The target was the lysozyme inhibitor LprI-like N-terminal domain-containing protein from Geminocystis.

Target sequence: MKMKESEAIEILNNRLKEVINKINLSLDLEGQNLLKKSQLTWIDYAQAKCELMADKFRGGTHQGLAYGYCFIEEQVNRIKELIAIENDHNNL

Starting minibinder: SEEDEEEPAIMKAFLDLGEDVLEEGDPEIGEALEEFFEVLIEDLKEDPEFAEDFLEVAGDHAEEVKEALNA

Predicted structure:
């Protein structure tokens, strides 16, 4: 049915959206557009990186696990980065 | 003494990494990560060729993965 990595990725995506929404509350329109651009390019980067990292397992069920592990780590690191950005803007 | 959770050492590393930023103790995130890593570690133990190649995917966590495989 659904893979375990897909479920974890979905939950982390919701967390990412929550953090983005919180940061947007402290930004003007120009800042919000910069954050949107940053997030879109991060998504493209993370997907491309994790596709490359998983490619050695191409054609097998292990490919999904390898991709999922890579992307989950990228999500965790990104959430950490975004919260650091939020803290910097709020401590001014 | 509190038991060290060698299985799943990589899960502990992820929880420690995100503890302050993922809102401490969020049970839904923790449960989803634990279930995923349990499946991952079992697959790695059953397939040594996958496990050897997977260490590149694990990156900085490669040693935690090795420890989990030896538990």
């Amino acid at each position: 049915m659904k893979m375990k990595e897909s479920e974890a990725i979905e939950i982390l995506n919701n967390r990412l959206k929550e953090v983005i929404n919180k940061i947007n509350l402290s930004l003007d329109l120009e800042g919000q557009n910069l954050l949107k651009k940053s997030q879109l390019t991060w998504i493209d980067y993370a997907q491309a990186k994790c596709e490359l990292m998983a490619d050695k397992f191409r054609g097998g069920t292990h490919q999904g696990l390898a991709y999922g592990y890579c992307f989950i780590e990228e999500q965790v690191n990104r959430i950490k980065e975004l919260i650091a950005i939020e803290n910097d803007h709020n401590n001014l | 003494s509190e038991e060290d959770e060698e299985e799943p050492a990589i899960m502990k590393a992820f929880l420690d990494l995100g503890e302050d930023v993922l809102e401490e103790g969020d049970p839904e995130i923790g449960e989803a990560l634990e279930e995923f890593f349990e499946v991952l570690i079992e697959d790695l133990k059953e397939d040594p060729e996958f496990a050897e190649d997977f260490l590149e995917v694990a990156g900085d966590h490669a040693e935690e993965v090795k420890e989990a495989l030896n538990a």

All structures and binding outcomes described here were computed, and none was measured.

The first variant changed binder Glu28 to Val in helix 2, where the glutamate lay against target Ile11. With this edit, predicted binding weakened, so the starting sequence remained the working design. The variant could not be placed reliably on the target. Valine's shorter reach or its poorer fit to a helix may have been responsible.

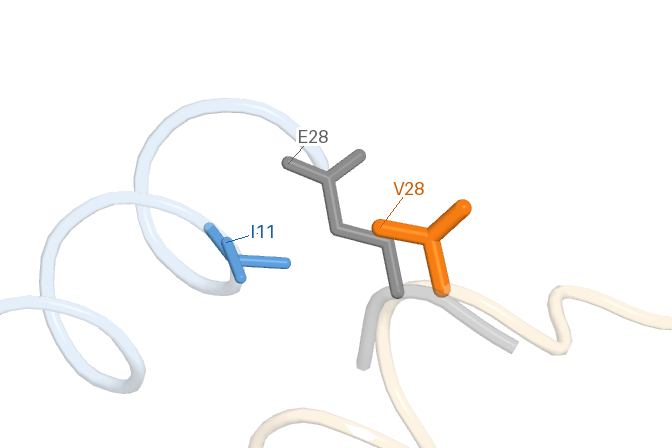
Glu28 to Val beside target Ile11, with the old side chain in gray, the new one in orange and the target in blue. These views use one predicted model apiece and draw its polar contacts as dashes; some don't hold up in repeat predictions, and the text doesn't count them.

In helix 3, binder Asp53, which touched target Phe57, became Tyr. Modelled with the target, this variant seemed a weaker binder. Its position was uncertain, leaving no contacts to explain why a ring offered beside Phe57 did not help.

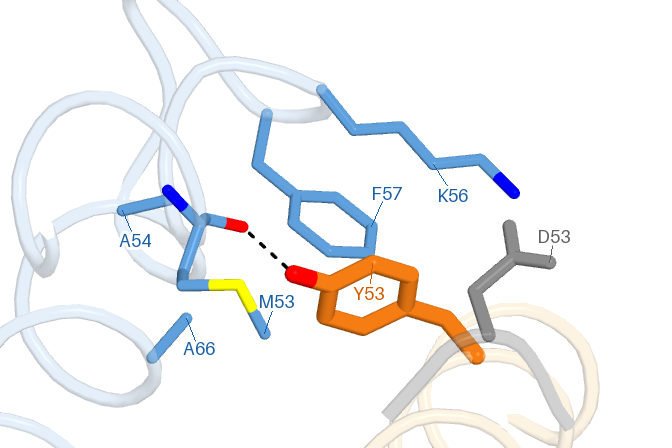
Asp53 to Tyr, with target Lys56, Phe57 and their neighbours.

Binder Phe37 to Gln replaced a helix 2 ring that rested on target Tyr69. The predicted effect was weaker binding. No dependable arrangement of the complex emerged, but a polar amide was plausibly a poor substitute for aromatic packing.

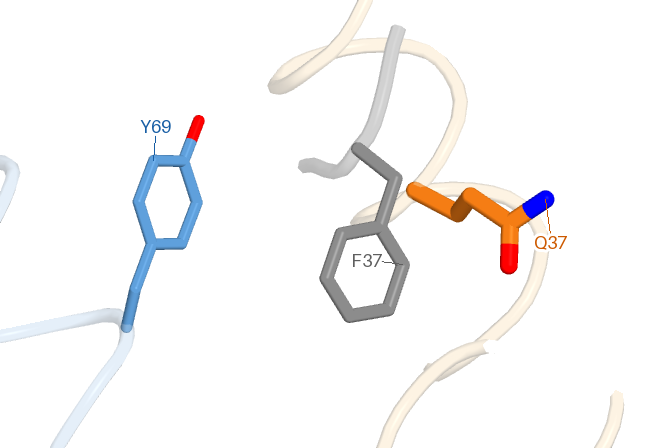
Phe37 to Gln beside target Tyr69.

Binder Phe37 to Ser put a much smaller side chain at the same contact with target Tyr69. This was predicted to make the binder looser than the working design. Its placement was again unclear. Together, the two substitutions suggested that this position needed a large nonpolar surface.

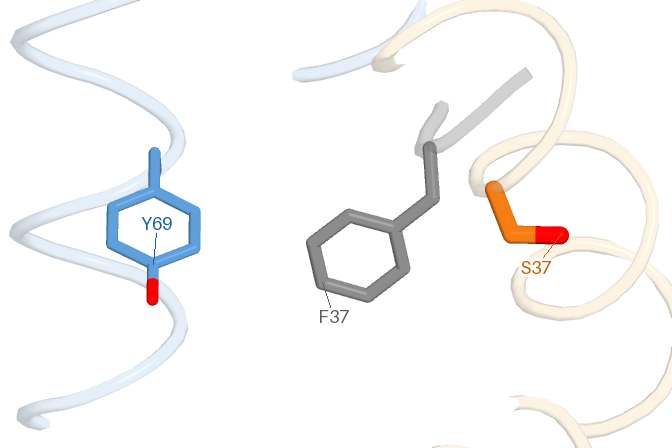
Phe37 to Ser, overlaid on the earlier pose beside target Tyr69.

Binder Val21 to Ala trimmed a helix 1 residue that touched target Ile79 and Lys80 and made a backbone hydrogen bond to target Arg15. The complex was predicted to form about as readily, and the edit was not kept. Alanine retained the hydrogen bond and met target Ile83 instead, while binder Leu40 gained target Leu65. The changes in packing may have balanced out.

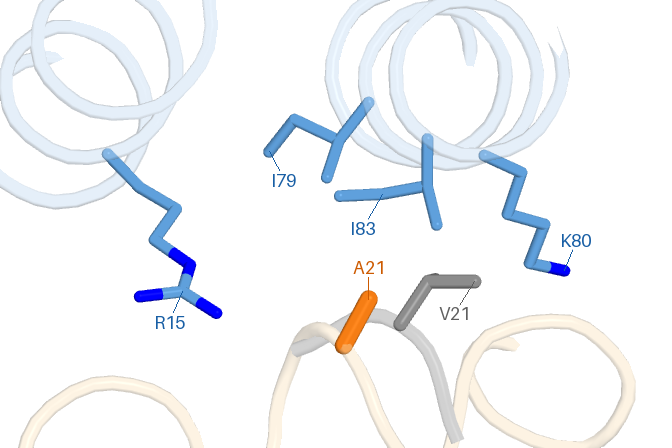
Val21 to Ala among target Arg15, Ile79, Lys80 and Ile83.

Binder Phe50, lying against target Phe57 and His62 from helix 3, became Ile. When this edit entered the working design, predicted binding weakened. The model gave no trustworthy contacts, though a branched side chain might have matched these target rings less well than a flat one.

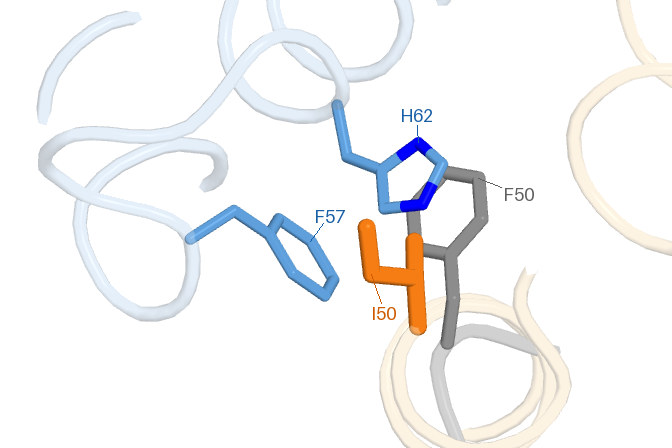
Phe50 to Ile, overlaid on the earlier pose near target Phe57 and His62.

Binder Glu7 to Met altered a helix 1 position with no consistent target contact. In the modelled complex, the variant appeared to bind more strongly, and it became the working design. Methionine made no consistent contact either. Elsewhere, binder Phe50 gained target Leu65, binder Val21 lost its hydrogen bond to target Arg15, and binder Phe36 left target Lys4. These shifts did not clearly explain the gain, although removing a charge from a very acidic stretch may have helped the helix settle.

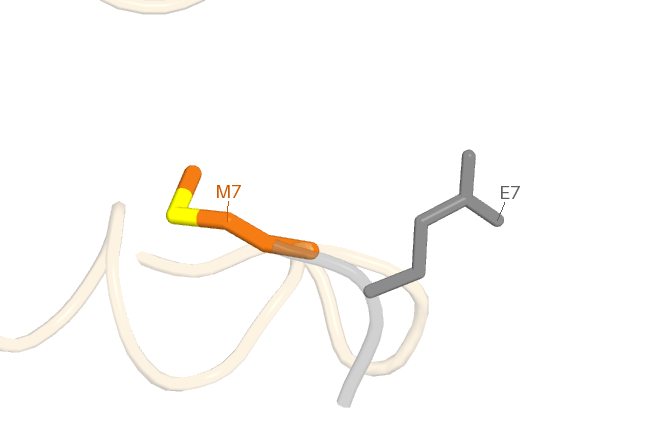
Glu7 to Met, with the old binder overlaid on the new pose and no target residue near enough to draw.

In helix 2, binder Asp43 became His. The aspartate had hydrogen bonded to target His62 and touched target Leu65. The predicted effect was stronger binding, and the edit was carried forward. Histidine lay against target Thr61, His62 and Leu65, while binder Asp47 lost its hydrogen bond to His62. The ring's broader surface probably outweighed the polar contacts given up.

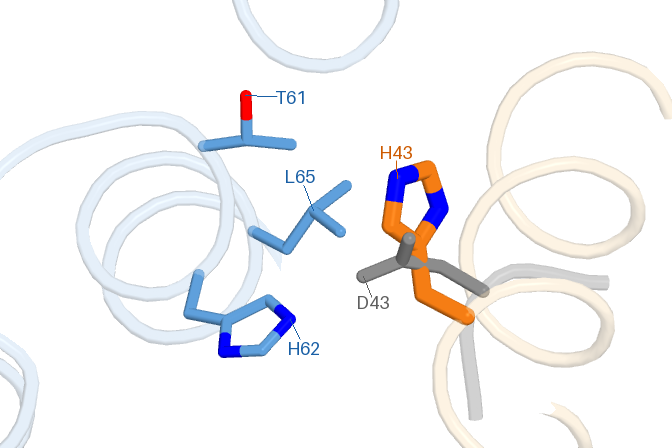
Asp43 to His with target Thr61, His62 and Leu65.

Binder Ala58 to Pro changed a helix 3 residue that only grazed target Tyr69. It was predicted to make the binder far looser, and no reliable bound position was found. Proline lacks the backbone amide hydrogen that a helix uses, so the damage probably came through the binder's fold.

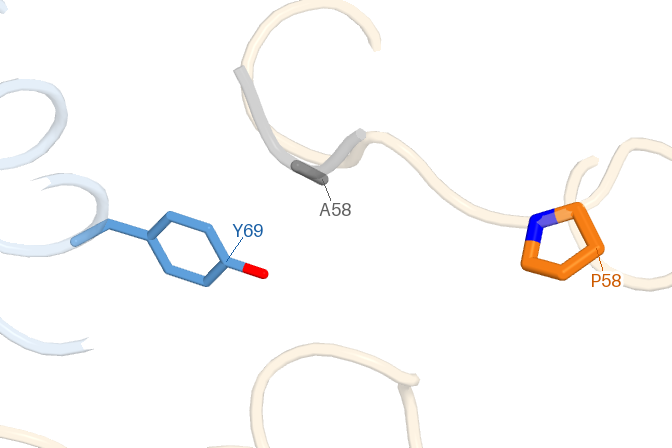
Ala58 to Pro, overlaid on the earlier pose beside target Tyr69.

Binder Gly18, in marginal contact with target Val76 and Lys80, became Arg. Upon this edit, the complex was predicted to form far more readily, and Arg18 joined the working design. The arginine itself had no lasting target contact. However, binder Met7 gained target Ala66, binder Met11 gained target Tyr69, and binder Phe36 exchanged target Leu65 for Ala8. Replacing a flexible glycine may have steadied helix 1 and seated its nonpolar face better.

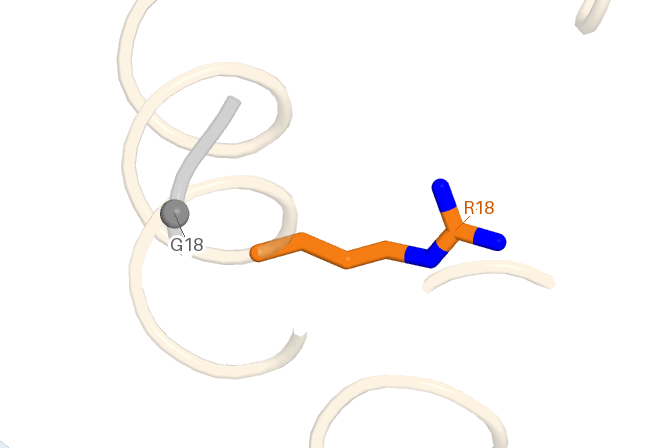
Gly18 to Arg, with the old binder overlaid on the new pose and no target residue within drawing range.

Binder Glu3 to Lys reversed a charge that sat against target Phe57. With the edit in place, computed binding weakened. Lysine still touched Phe57, and binder Ala13 gained target Tyr69, but binder Met11, Leu17 and Phe36 lost target Tyr69, Val76 and Ala8, respectively. A positive charge near target Lys56 may have nudged helix 1 out of position.

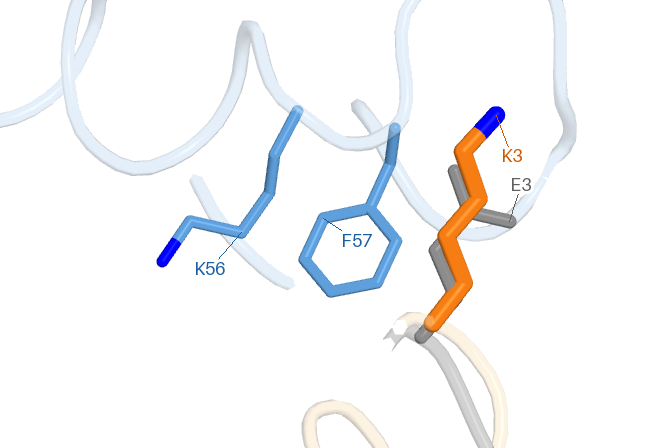
Glu3 to Lys near target Lys56 and Phe57.

Binder Met7, by now nestled against target Phe57, His62, Ala66 and Tyr69, was changed to Arg. The modelled variant seemed a much weaker binder. Arginine kept Phe57 and His62 and hydrogen bonded to the latter, but no longer touched Ala66 or Tyr69. Binder Glu35 also lost target Ala8, and binder Leu40 lost Tyr69. Since methionine outperformed both glutamate and arginine, this largely nonpolar patch probably disfavored either charge.

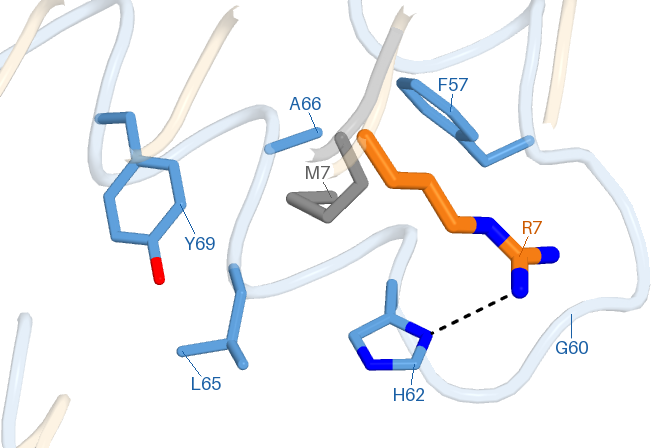
Met7 to Arg among target residues including Phe57, His62, Ala66 and Tyr69.

Binder Leu17 to Tyr enlarged a helix 1 side chain that met target Glu73 and Val76. The computed effect was weaker binding. Tyrosine kept Glu73 but traded Val76 for target Tyr69. Among other shifts, binder Ala13 gained a backbone hydrogen bond to Tyr69, while binder Met11 and Leu40 lost their hold on it. The larger ring may have disturbed the packing around that tyrosine.

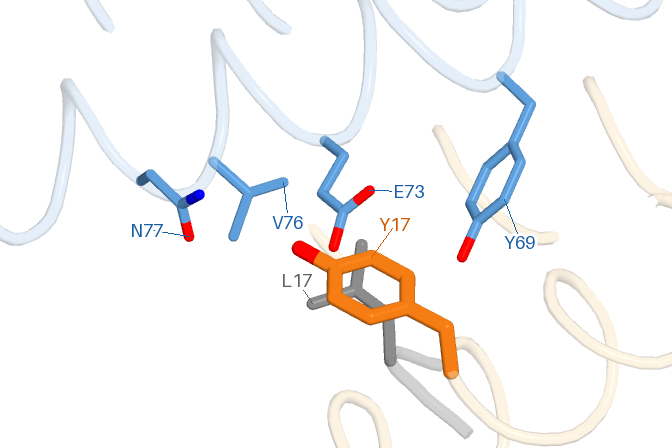
Leu17 to Tyr with target Tyr69, Glu73, Val76 and Asn77.

Binder Phe36 to Lys replaced a helix 2 ring that spanned target Glu5, Ala8, Gly68, Tyr69 and Ile72. As modelled, this made the binder much looser. Lysine retained only Tyr69 and Ile72. Binder Glu35 also lost target Ala8, although binder Glu6 gained target Phe57. A slender, charged chain presumably could not fill the space the ring had occupied.

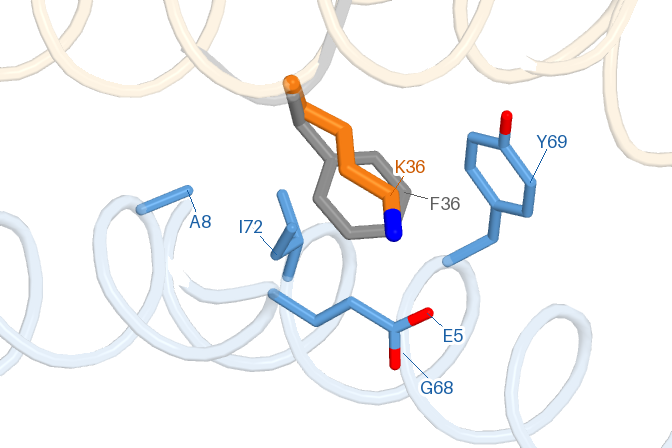
Phe36 to Lys among target Glu5, Ala8, Gly68, Tyr69 and Ile72.

One helical turn away, binder Ala32, which sat against target Ala8, Ile11 and Leu12, became Val. The complex was predicted to form far less readily. Valine touched the same residues, and binder Met7 gained target Leu65, but binder Glu31 and Glu35 lost target Ile11 and Ala8, respectively. The added bulk probably wedged closely fitting helices apart.

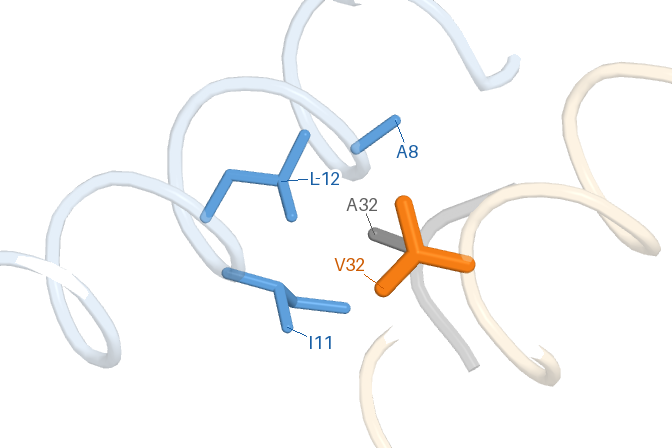
Ala32 to Val facing target Ala8, Ile11 and Leu12.

Binder Ile10 to Glu put an acid where helix 1 leaned on target Phe57 and Tyr69. When it was introduced, predicted binding weakened. Glutamate formed a salt bridge with target Lys56 but left both rings. The charge pair apparently did not repay the lost nonpolar packing.

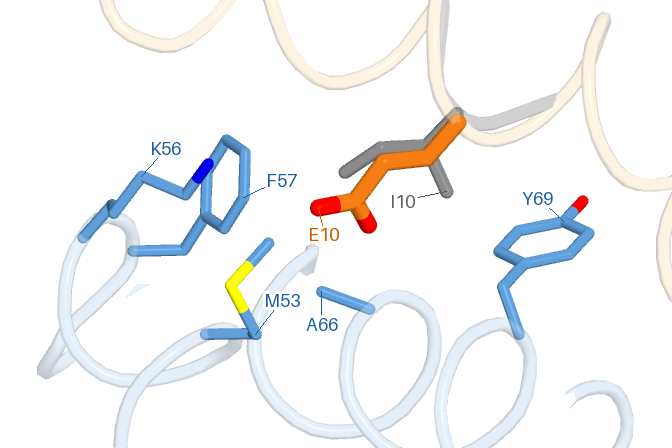
Ile10 to Glu near target residues including Lys56, Phe57 and Tyr69.

Binder Phe36 to Leu set an aliphatic side chain in the ring's place among target Glu5, Ala8, Gly68, Tyr69 and Ile72. In the modelled complex, this variant appeared to bind far more weakly. Like lysine, leucine kept only Tyr69 and Ile72, and binder Glu35 again lost target Ala8. Being nonpolar was seemingly not enough without the ring's size and shape.

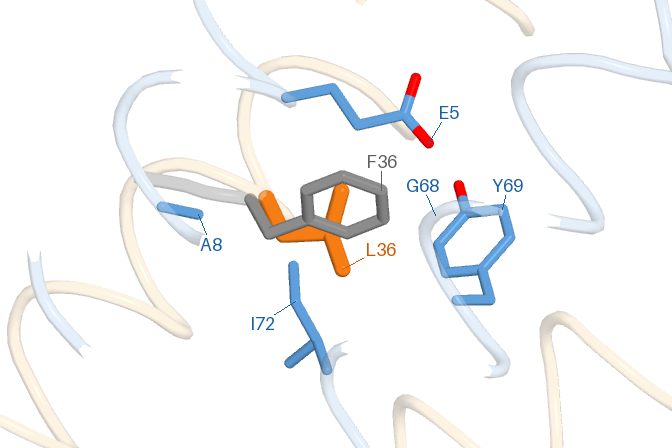
Phe36 to Leu among target Glu5, Ala8, Gly68, Tyr69 and Ile72.

The best design carried Glu7 to Met, Gly18 to Arg and Asp43 to His, and was predicted to bind far better than the start, with a confidently modelled interface.

Final sequence: SEEDEEMPAIMKAFLDLREDVLEEGDPEIGEALEEFFEVLIEHLKEDPEFAEDFLEVAGDHAEEVKEALNA

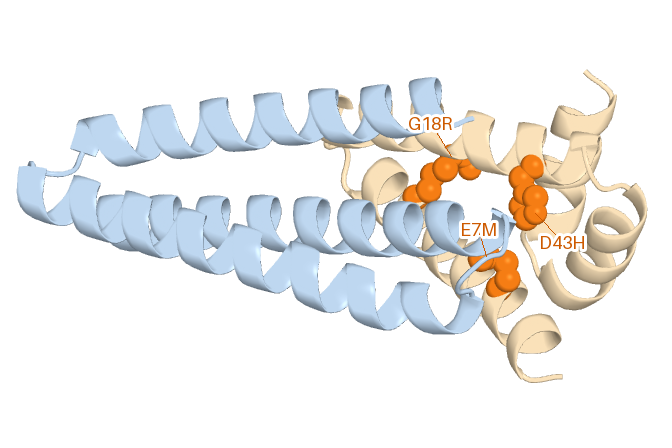
The whole final complex, with the target in pale blue, the binder in pale orange, and binder Met7, Arg18 and His43 as orange spheres.

The predictions favored a binder that covered target Tyr69 and Phe57 with nonpolar side chains. Binder Met7 and Ile10 reached both rings, while Met11, Phe14 and Leu40 added packing on Tyr69. Binder position 36 needed a broad ring reaching from target Ala8 to Ile72, position 32 a very small side chain, and position 17 leucine rather than tyrosine. Near target His62, binder His43 and Phe50 were preferred. Binder Phe37 also beat its polar replacements, though it lay outside the final interface, and Arg18 beat glycine, perhaps by supporting the helix.

The predictions argued against charges at binder positions 7, 10 and 36, lysine at 3, valine at 28, tyrosine at 53 and proline within helix 3. They were especially unfavorable to added bulk at 32 or loss of the ring at 36, and a new hydrogen bond or salt bridge did not make up for lost nonpolar packing.